Scientist: The binder covers a largely hydrophobic helix face and neighboring loops on a predicted sensory transduction regulatory protein from Leptospira.

The target sequence is MKDILIVEDNAIVAIHLRMFLEINGYKVVGKFAKGLEAISFIESRIPDLILMDIMLDDEINGIDIVRMIRAFTQVPVIFMSALTDQETFDQLEKLSNIKLAKKPFVEDTLLQMIQSVTNS

The starting minibinder is QRRVRLTRAERRFFRRLMREAAEELRRRGRRIRARQYYTFYFRRDGVNIIYYLYFEIDDDGDVYYYVEAELEQ

Modelled complex:
Amino acid sequence: MKDILIVEDNAIVAIHLRMFLEINGYKVVGKFAKGLEAISFIESRIPDLILMDIMLDDEINGIDIVRMIRAFTQVPVIFMSALTDQETFDQLEKLSNIKLAKKPFVEDTLLQMIQSVTNS
Amino acid sequence: QRRVRLTRAERRFFRRLMREAAEELRRRGRRIRARQYYTFYFRRDGVNIIYYLYFEIDDDGDVYYYVEAELEQ
């Protein structure tokens, strides 16, 4: 069973994702709305995958979080975004071991992406 | 646009989702008078279906919601 962390500040989206992942045989080990709480959790326990919203109602965004954790882990990250402009795309290209999922999700497409990065 | 009926499994899913969302929003101390909505896509029988979920939380903290589904065209 693969361990997944969710970082998303919209409660309905986060609960939807957790329920979707659980139905598909994944374990959600944490669900965080705040970036610094997510970093603290990752420092203590590295999951098999992070689902990371780029836009957080926080001082730091999802890209900032991944930059910080790349100091100590290469855990796969799937970023979630409604809109990807060229500046965001350029920032993502500088990060390792990431993929981008467009919102709103098509569930089977998201599941395929999760499966591709969680193979052992 | 052509409306489709929710399956029994879909109705159970949305009921659970909205129960947990209400608990989380109450935990965060939020009250929402205005109706809100959220859309997502689900693939059923080889086609994409668009779900429109909207809800409100009344002064007592009770949640009312409605789901509409239609074929993506």

How do they meet?

Colleague: The binder's first helix lies along the target's Ala11 to Ile23, and its first strand runs beside the target's Pro104 to Asp108. All structures and binding effects here are computed, not measured. Mutated residues are always the binder's, and the partners they touch are the target's.

Scientist: What about Phe13 to Met with Ala21 to Ile? Phe13 rests on His16, Met19 and Ile23, and Ala21 on Ile12.

Colleague: Predicted affinity is far lower, with no reliable placement of the binder. Losing an aromatic ring or crowding Ile12 could be responsible.

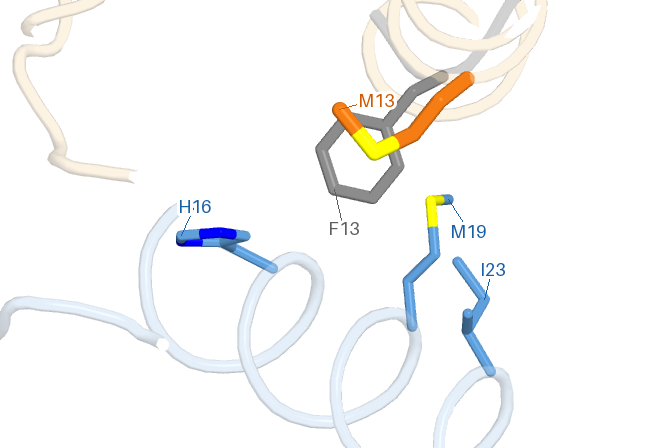
Phe13 to Met by the target's His16, Met19 and Ile23, with the old side chain gray, the new orange and target residues blue. These views use one predicted model apiece and draw its polar contacts as dashes; some don't hold up in repeat predictions, and the text doesn't count them.

Scientist: And Leu17 to Tyr with Leu25 to Ile? Leu17 touches Ile15, His16 and Met19, while Leu25 touches Ala11.

Colleague: That design is much less likely to bind, by the model, and its pose is uncertain. Tyrosine may be too bulky there, though the mutations aren't separated.

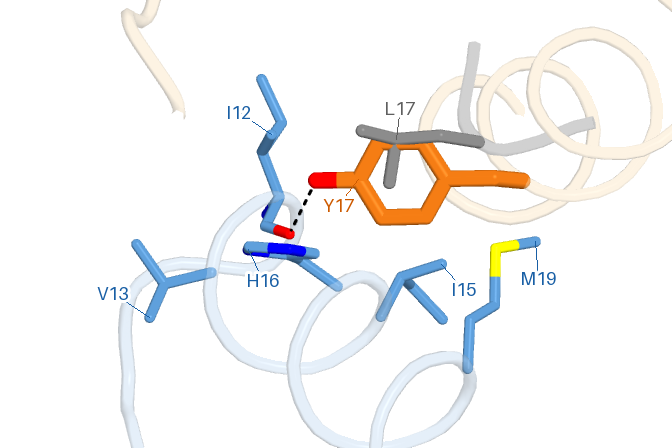
Leu17 to Tyr by the target's Ile12, Ile15, His16 and Met19.

Scientist: Suppose Leu17 goes to Gln, and Arg28, which touches Ala11 and hydrogen-bonds to Asp9's backbone, to Leu?

Colleague: It is predicted to bind more weakly, again without a dependable pose. Glutamine brings polarity to a greasy patch, and leucine's side chain cannot hydrogen-bond, so either might cost.

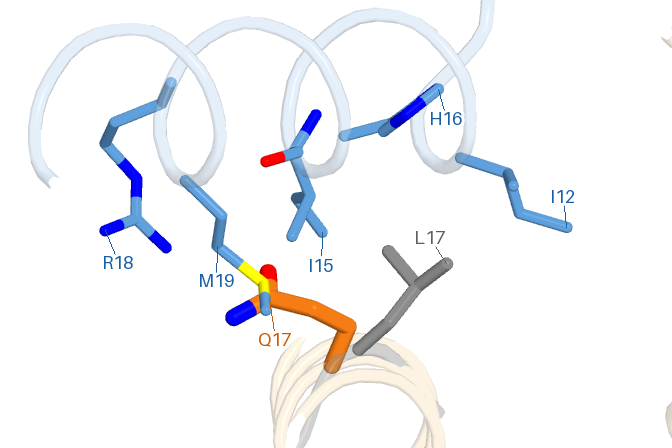
Leu17 to Gln, laid onto the earlier design's pose, by the target's Ile15, His16 and Met19.

Scientist: On the strand, Phe40 leans on His16. What does Phe40 to Gln do?

Colleague: It is predicted to be deleterious. Gln40 still reaches His16, but the binder's Arg43 loses its packing and salt bridge with Asp108. The ring may help position the strand.

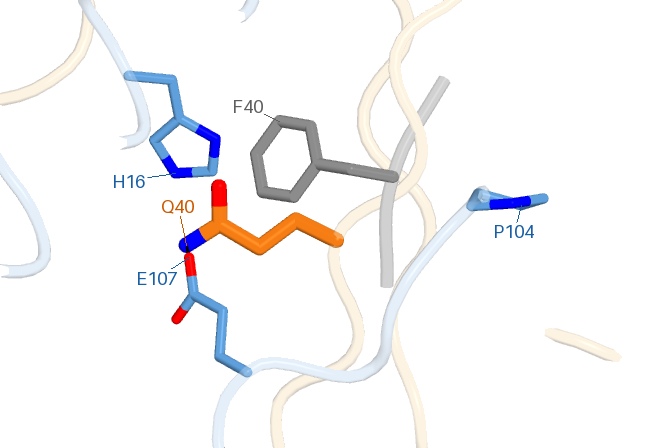
Phe40 to Gln by the target's His16, Pro104 and Glu107.

Scientist: Glu20 contacts Ile15 and forms a salt bridge with Arg18. How does Glu20 to Tyr fare?

Colleague: It is inferior by the score, and the model cannot settle on a pose. Losing the negative charge opposite Arg18 is a plausible cause.

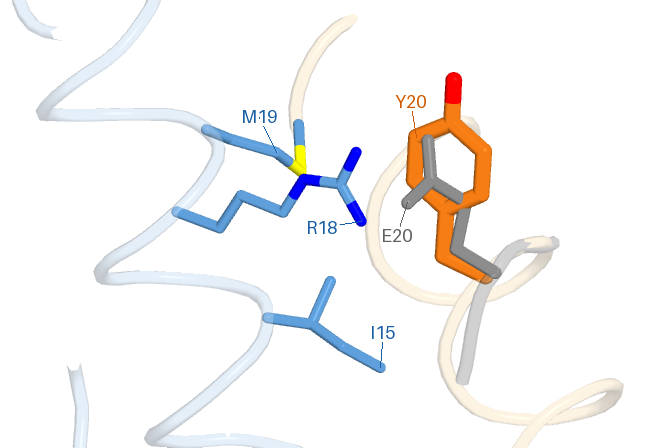
Glu20 to Tyr by the target's Ile15, Arg18 and Met19.

Scientist: Phe42 lies against Glu107. What about Phe42 to Arg?

Colleague: Predicted affinity is far higher, and this becomes the incumbent. Arg42 keeps the packing and adds a salt bridge to Glu107; a cation probably suits that acidic neighbor better than a nonpolar ring. Elsewhere the binder's Glu24 pairs with Lys31, its Gln36 meets Ile12 and its Tyr38 packs against His16, although Arg43's bridge to Asp108 goes.

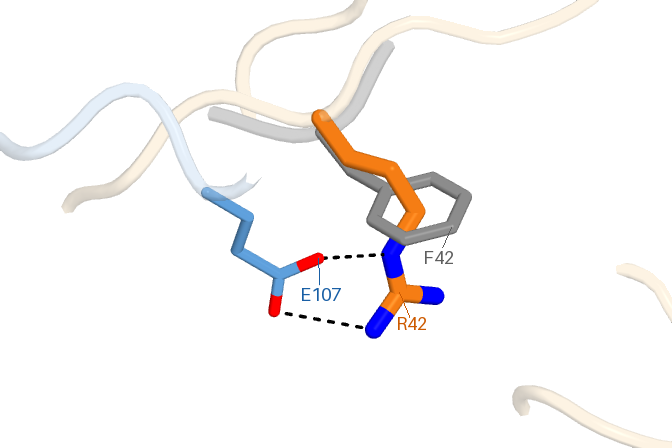
Phe42 to Arg by the target's Glu107.

Scientist: Then Tyr41 to Val with Phe55 to Leu? Tyr41 covers Pro104, Phe105 and Val106, with backbone hydrogen bonds to Phe105 and Glu107. Phe55 touches Ile12.

Colleague: The design is predicted to bind more tightly, so both mutations join Arg42 in the incumbent. Val41 keeps the backbone bonds but packs only on Val106, and Leu55 stays on Ile12. The binder's Leu17 and Met18 now reach Ile12 and its Ala21 reaches Ala11, while Phe13 leaves Ile23. Valine favors strands, and smaller side chains may let the helix settle, but neither mutation can be credited alone.

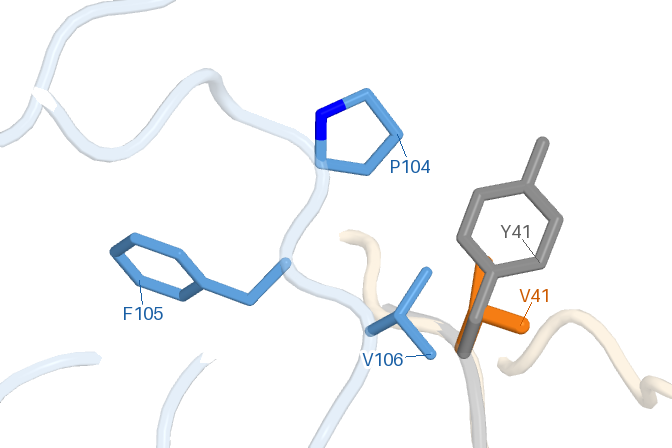
Tyr41 to Val by the target's Pro104, Phe105 and Val106.

Scientist: What of Glu20 to Val with Ala21 to Ile? Glu20 still meets Ile15 and Arg18, and Ala21 sits on Ala11 and Ile12.

Colleague: It is far inferior by the score. Val20 keeps Ile15 but loses the salt bridge. Ile21 touches Ile12 and Ile15, while the binder's Leu17 and Met18 leave Ile12. Lost charge pairing and crowding could both contribute.

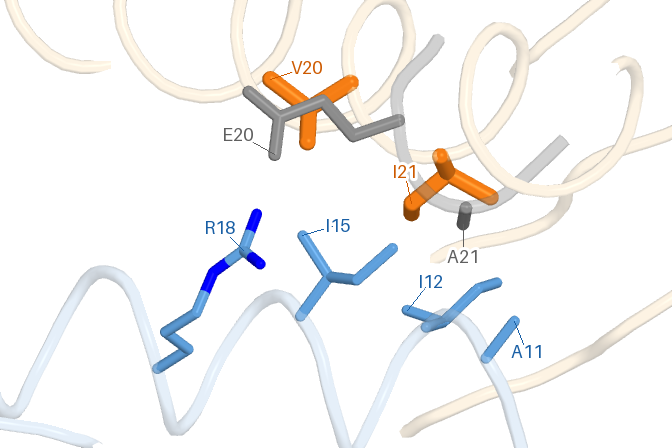
Ala21 to Ile and Glu20 to Val by the target's Ala11, Ile12, Ile15 and Arg18.

Scientist: And Arg16 to Ile with Arg43 to Tyr? Arg16 lies on Met19, near the like-charged Arg18, and Arg43 only grazes Asp108.

Colleague: The pair is predicted to be neutral, so the incumbent stays. Ile16 keeps Met19, and Tyr43 hardly reaches Asp108. Removing the apparent repulsion brings no evident benefit.

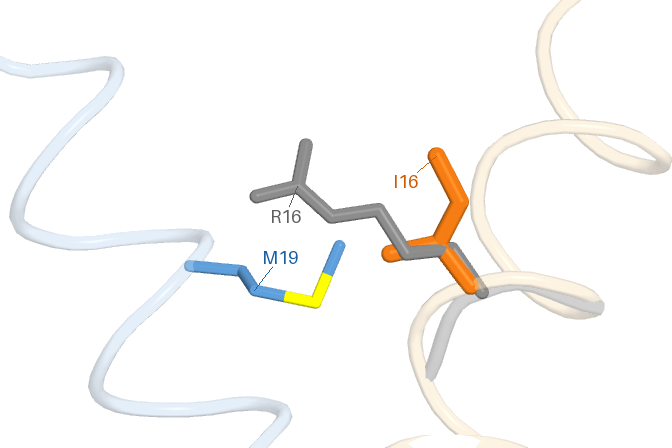
Arg16 to Ile by the target's Met19.

Scientist: Next is Glu10 to Asp with Leu25 to Ile. Glu10 has no lasting partner, and Leu25 rests on Ala11.

Colleague: Predicted affinity is about the same. Asp10 makes no regular contact, and Ile25 still covers Ala11. That points toward Tyr17 as the problem in the earlier design containing Ile25, although the background has changed.

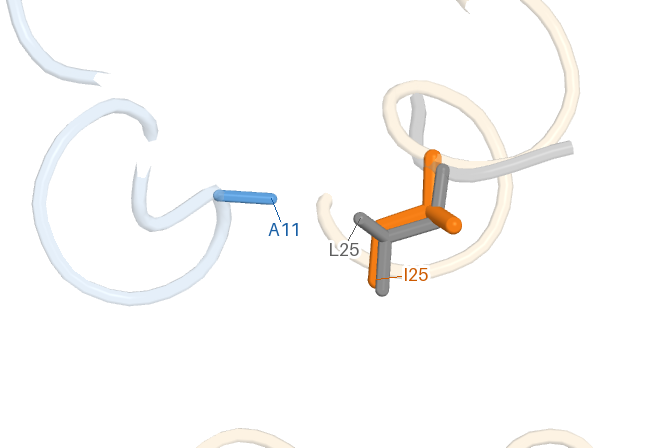
Leu25 to Ile by the target's Ala11.

Scientist: Leu17 now nestles among Ile12, Ile15, His16 and Met19. What about Leu17 to Trp?

Colleague: The design is predicted to bind far more weakly. Trp17 keeps those partners and even hydrogen-bonds to Ile12's backbone, but the binder's Met18 loses Ile12, and its Ala21 and Gln36 lose Ala11. The large ring probably displaces the neighboring packing.

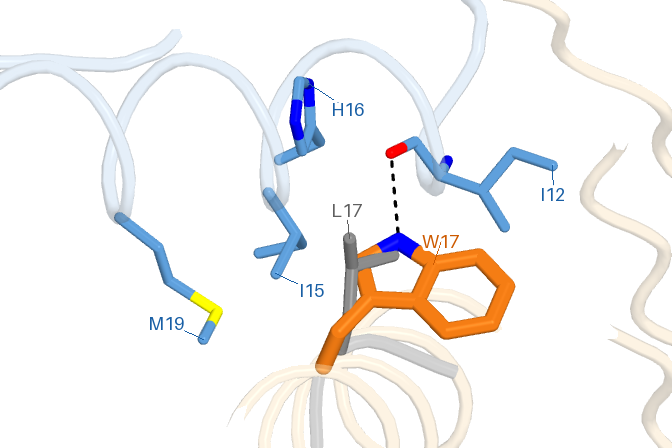
Leu17 to Trp by the target's Ile12, Ile15, His16 and Met19.

Scientist: And Phe13 to Tyr with Phe40 to Trp? Phe13 touches His16 and Met19, and Phe40 touches His16 and Glu107.

Colleague: By the model, it is less likely to bind. Tyr13 adds Ile23 and a hydrogen bond to His16, and Trp40 spreads onto Phe20, Phe105 and Leu110, while the binder's Leu17 loses Ile12. The added contacts don't explain the outcome; perhaps extra bulk disturbs the fit.

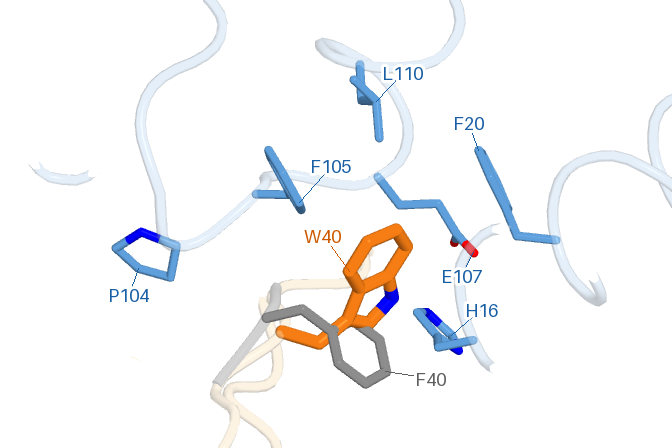
Phe40 to Trp by the target's His16, Phe20, Phe105, Glu107 and Leu110.

Scientist: What does Leu25 to Met do at the Ala11 contact?

Colleague: It is about level by the score. Met25 only brushes Ala11, while the binder's Ala21 and Glu24 gain Ile15 and its Arg28 hydrogen-bonds to Glu8's backbone. These shifts may offset one another.

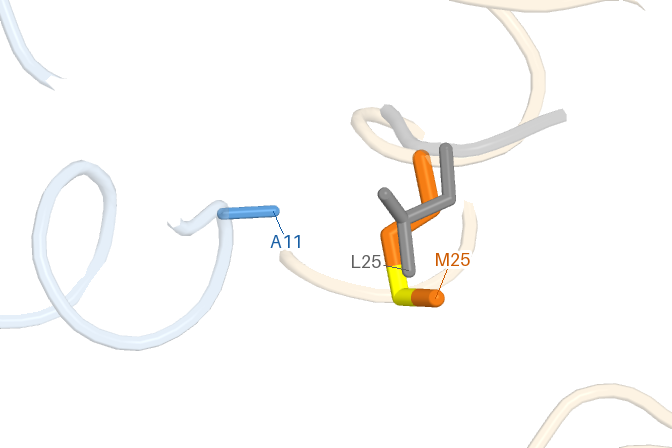
Leu25 to Met by the target's Ala11.

Scientist: And Arg16 to Tyr, where arginine touches Met19 close to Arg18?

Colleague: Predicted affinity hardly changes. Tyr16 has no consistent target contact, suggesting that this position contributes little overall.

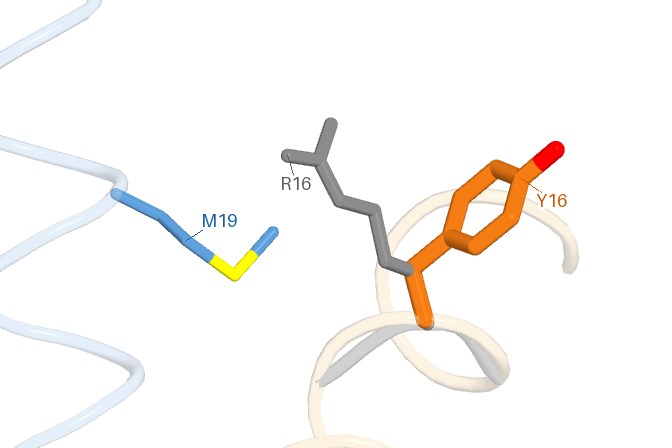
Arg16 to Tyr by the target's Met19.

Scientist: What about Arg19 to Asp with Glu68 to Arg? Neither binder residue regularly touches the target.

Colleague: Together they are predicted to be neutral. The replacements also stay clear of the target, which probably explains why the charge reversals pass unnoticed.

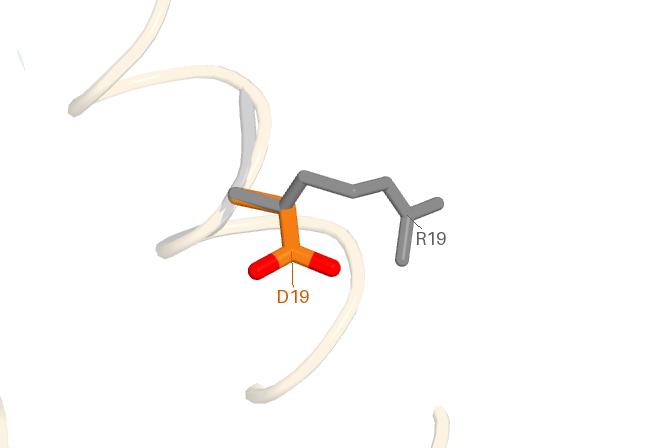
Arg19 to Asp, with no target residue close enough to draw.

Scientist: Arg42 packs against Glu107 and forms a salt bridge with it. How about Arg42 to Lys?

Colleague: It is predicted to bind about as tightly, and Arg42 stays. Lys42 keeps the packing without the bridge. So that particular bond seems dispensable, and a nearby positive charge, or simply losing phenylalanine, may be what helps.

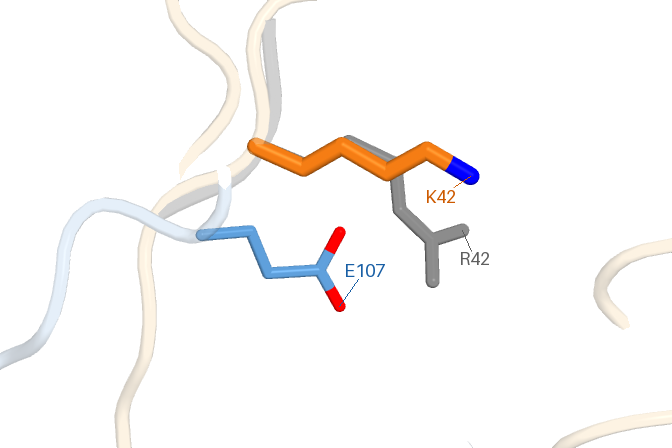
Arg42 to Lys by the target's Glu107.

Scientist: And Leu25 to Lys with Arg43 to Lys? Leu25 covers Ala11, and Arg43 skims Asp108.

Colleague: Predicted affinity is lower. Both lysines keep similar contacts, but the binder's Gln36 loses Ala11. Since position 43 tolerated tyrosine, a charge beside nonpolar Ala11 is the likelier cause, though it isn't isolated.

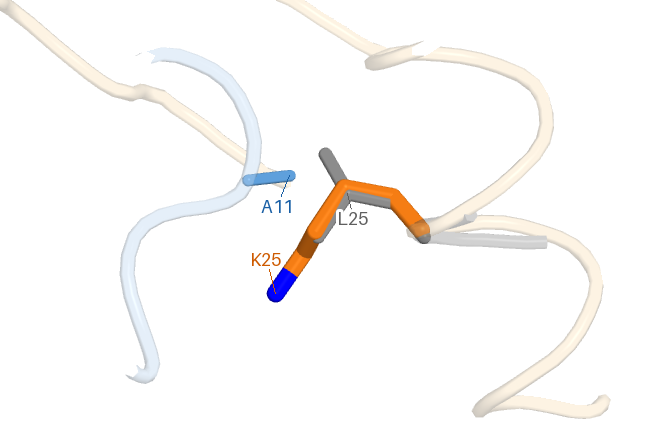
Leu25 to Lys by the target's Ala11.

Scientist: What about Ala21 to Met with Arg28 to Glu? Ala21 touches Ala11 and Ile12, and Arg28 hydrogen-bonds to Asp9's backbone.

Colleague: The pair is predicted to be strongly deleterious. Met21 contacts Ile12 and Ile15, Glu28 has no stable partner, and the binder's Glu24 and Leu25 leave Ala11 as its Glu20 leaves Ile15. Methionine may wedge the helices apart, and glutamate may be repelled by the target's Glu8 and Asp9.

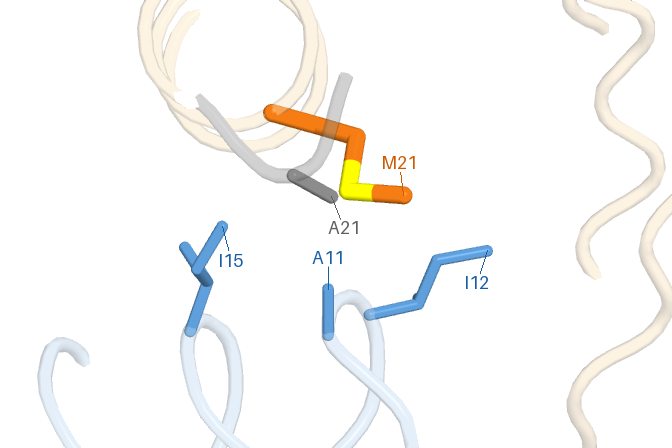
Ala21 to Met by the target's Ala11, Ile12 and Ile15.

Scientist: Which design is best overall?

Colleague: The one carrying Tyr41 to Val, Phe42 to Arg and Phe55 to Leu. Its predicted affinity is far higher than the start's, and its interface is modelled with confidence.

Its sequence is QRRVRLTRAERRFFRRLMREAAEELRRRGRRIRARQYYTFVRRRDGVNIIYYLYLEIDDDGDVYYYVEAELEQ

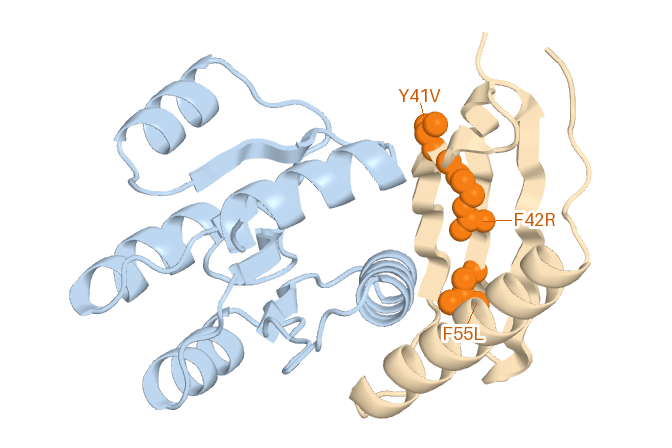
The final complex, with the target pale blue, the binder pale orange and side chains differing from the start as orange spheres.

Scientist: So what does this target want from a binder?

Colleague: The predictions favor close nonpolar packing on the target's Ala11, Ile12, Ile15 and Met19. On the binder that means leucine at 17, a hydrophobic residue at 25 and probably alanine at 21, although 21 never changed alone. They also favor keeping the binder's Phe13 and Phe40 against His16, Glu20 opposite Arg18, and Arg28 by Asp9's backbone, with the evidence for 13 and 28 coming only from paired mutations.

Along the target's Phe105 to Glu107, they favor a backbone-paired strand, with Val41 accompanied by Leu55 on Ile12, and arginine or lysine at 42 facing Glu107. Binder positions 10, 16, 19, 43 and 68 look tolerant. The changes to avoid, by these predictions, are extra bulk at 17 or 21, losing the acid at 20 or the ring at 40, and probably a charge at 25, even when a mutation adds contacts.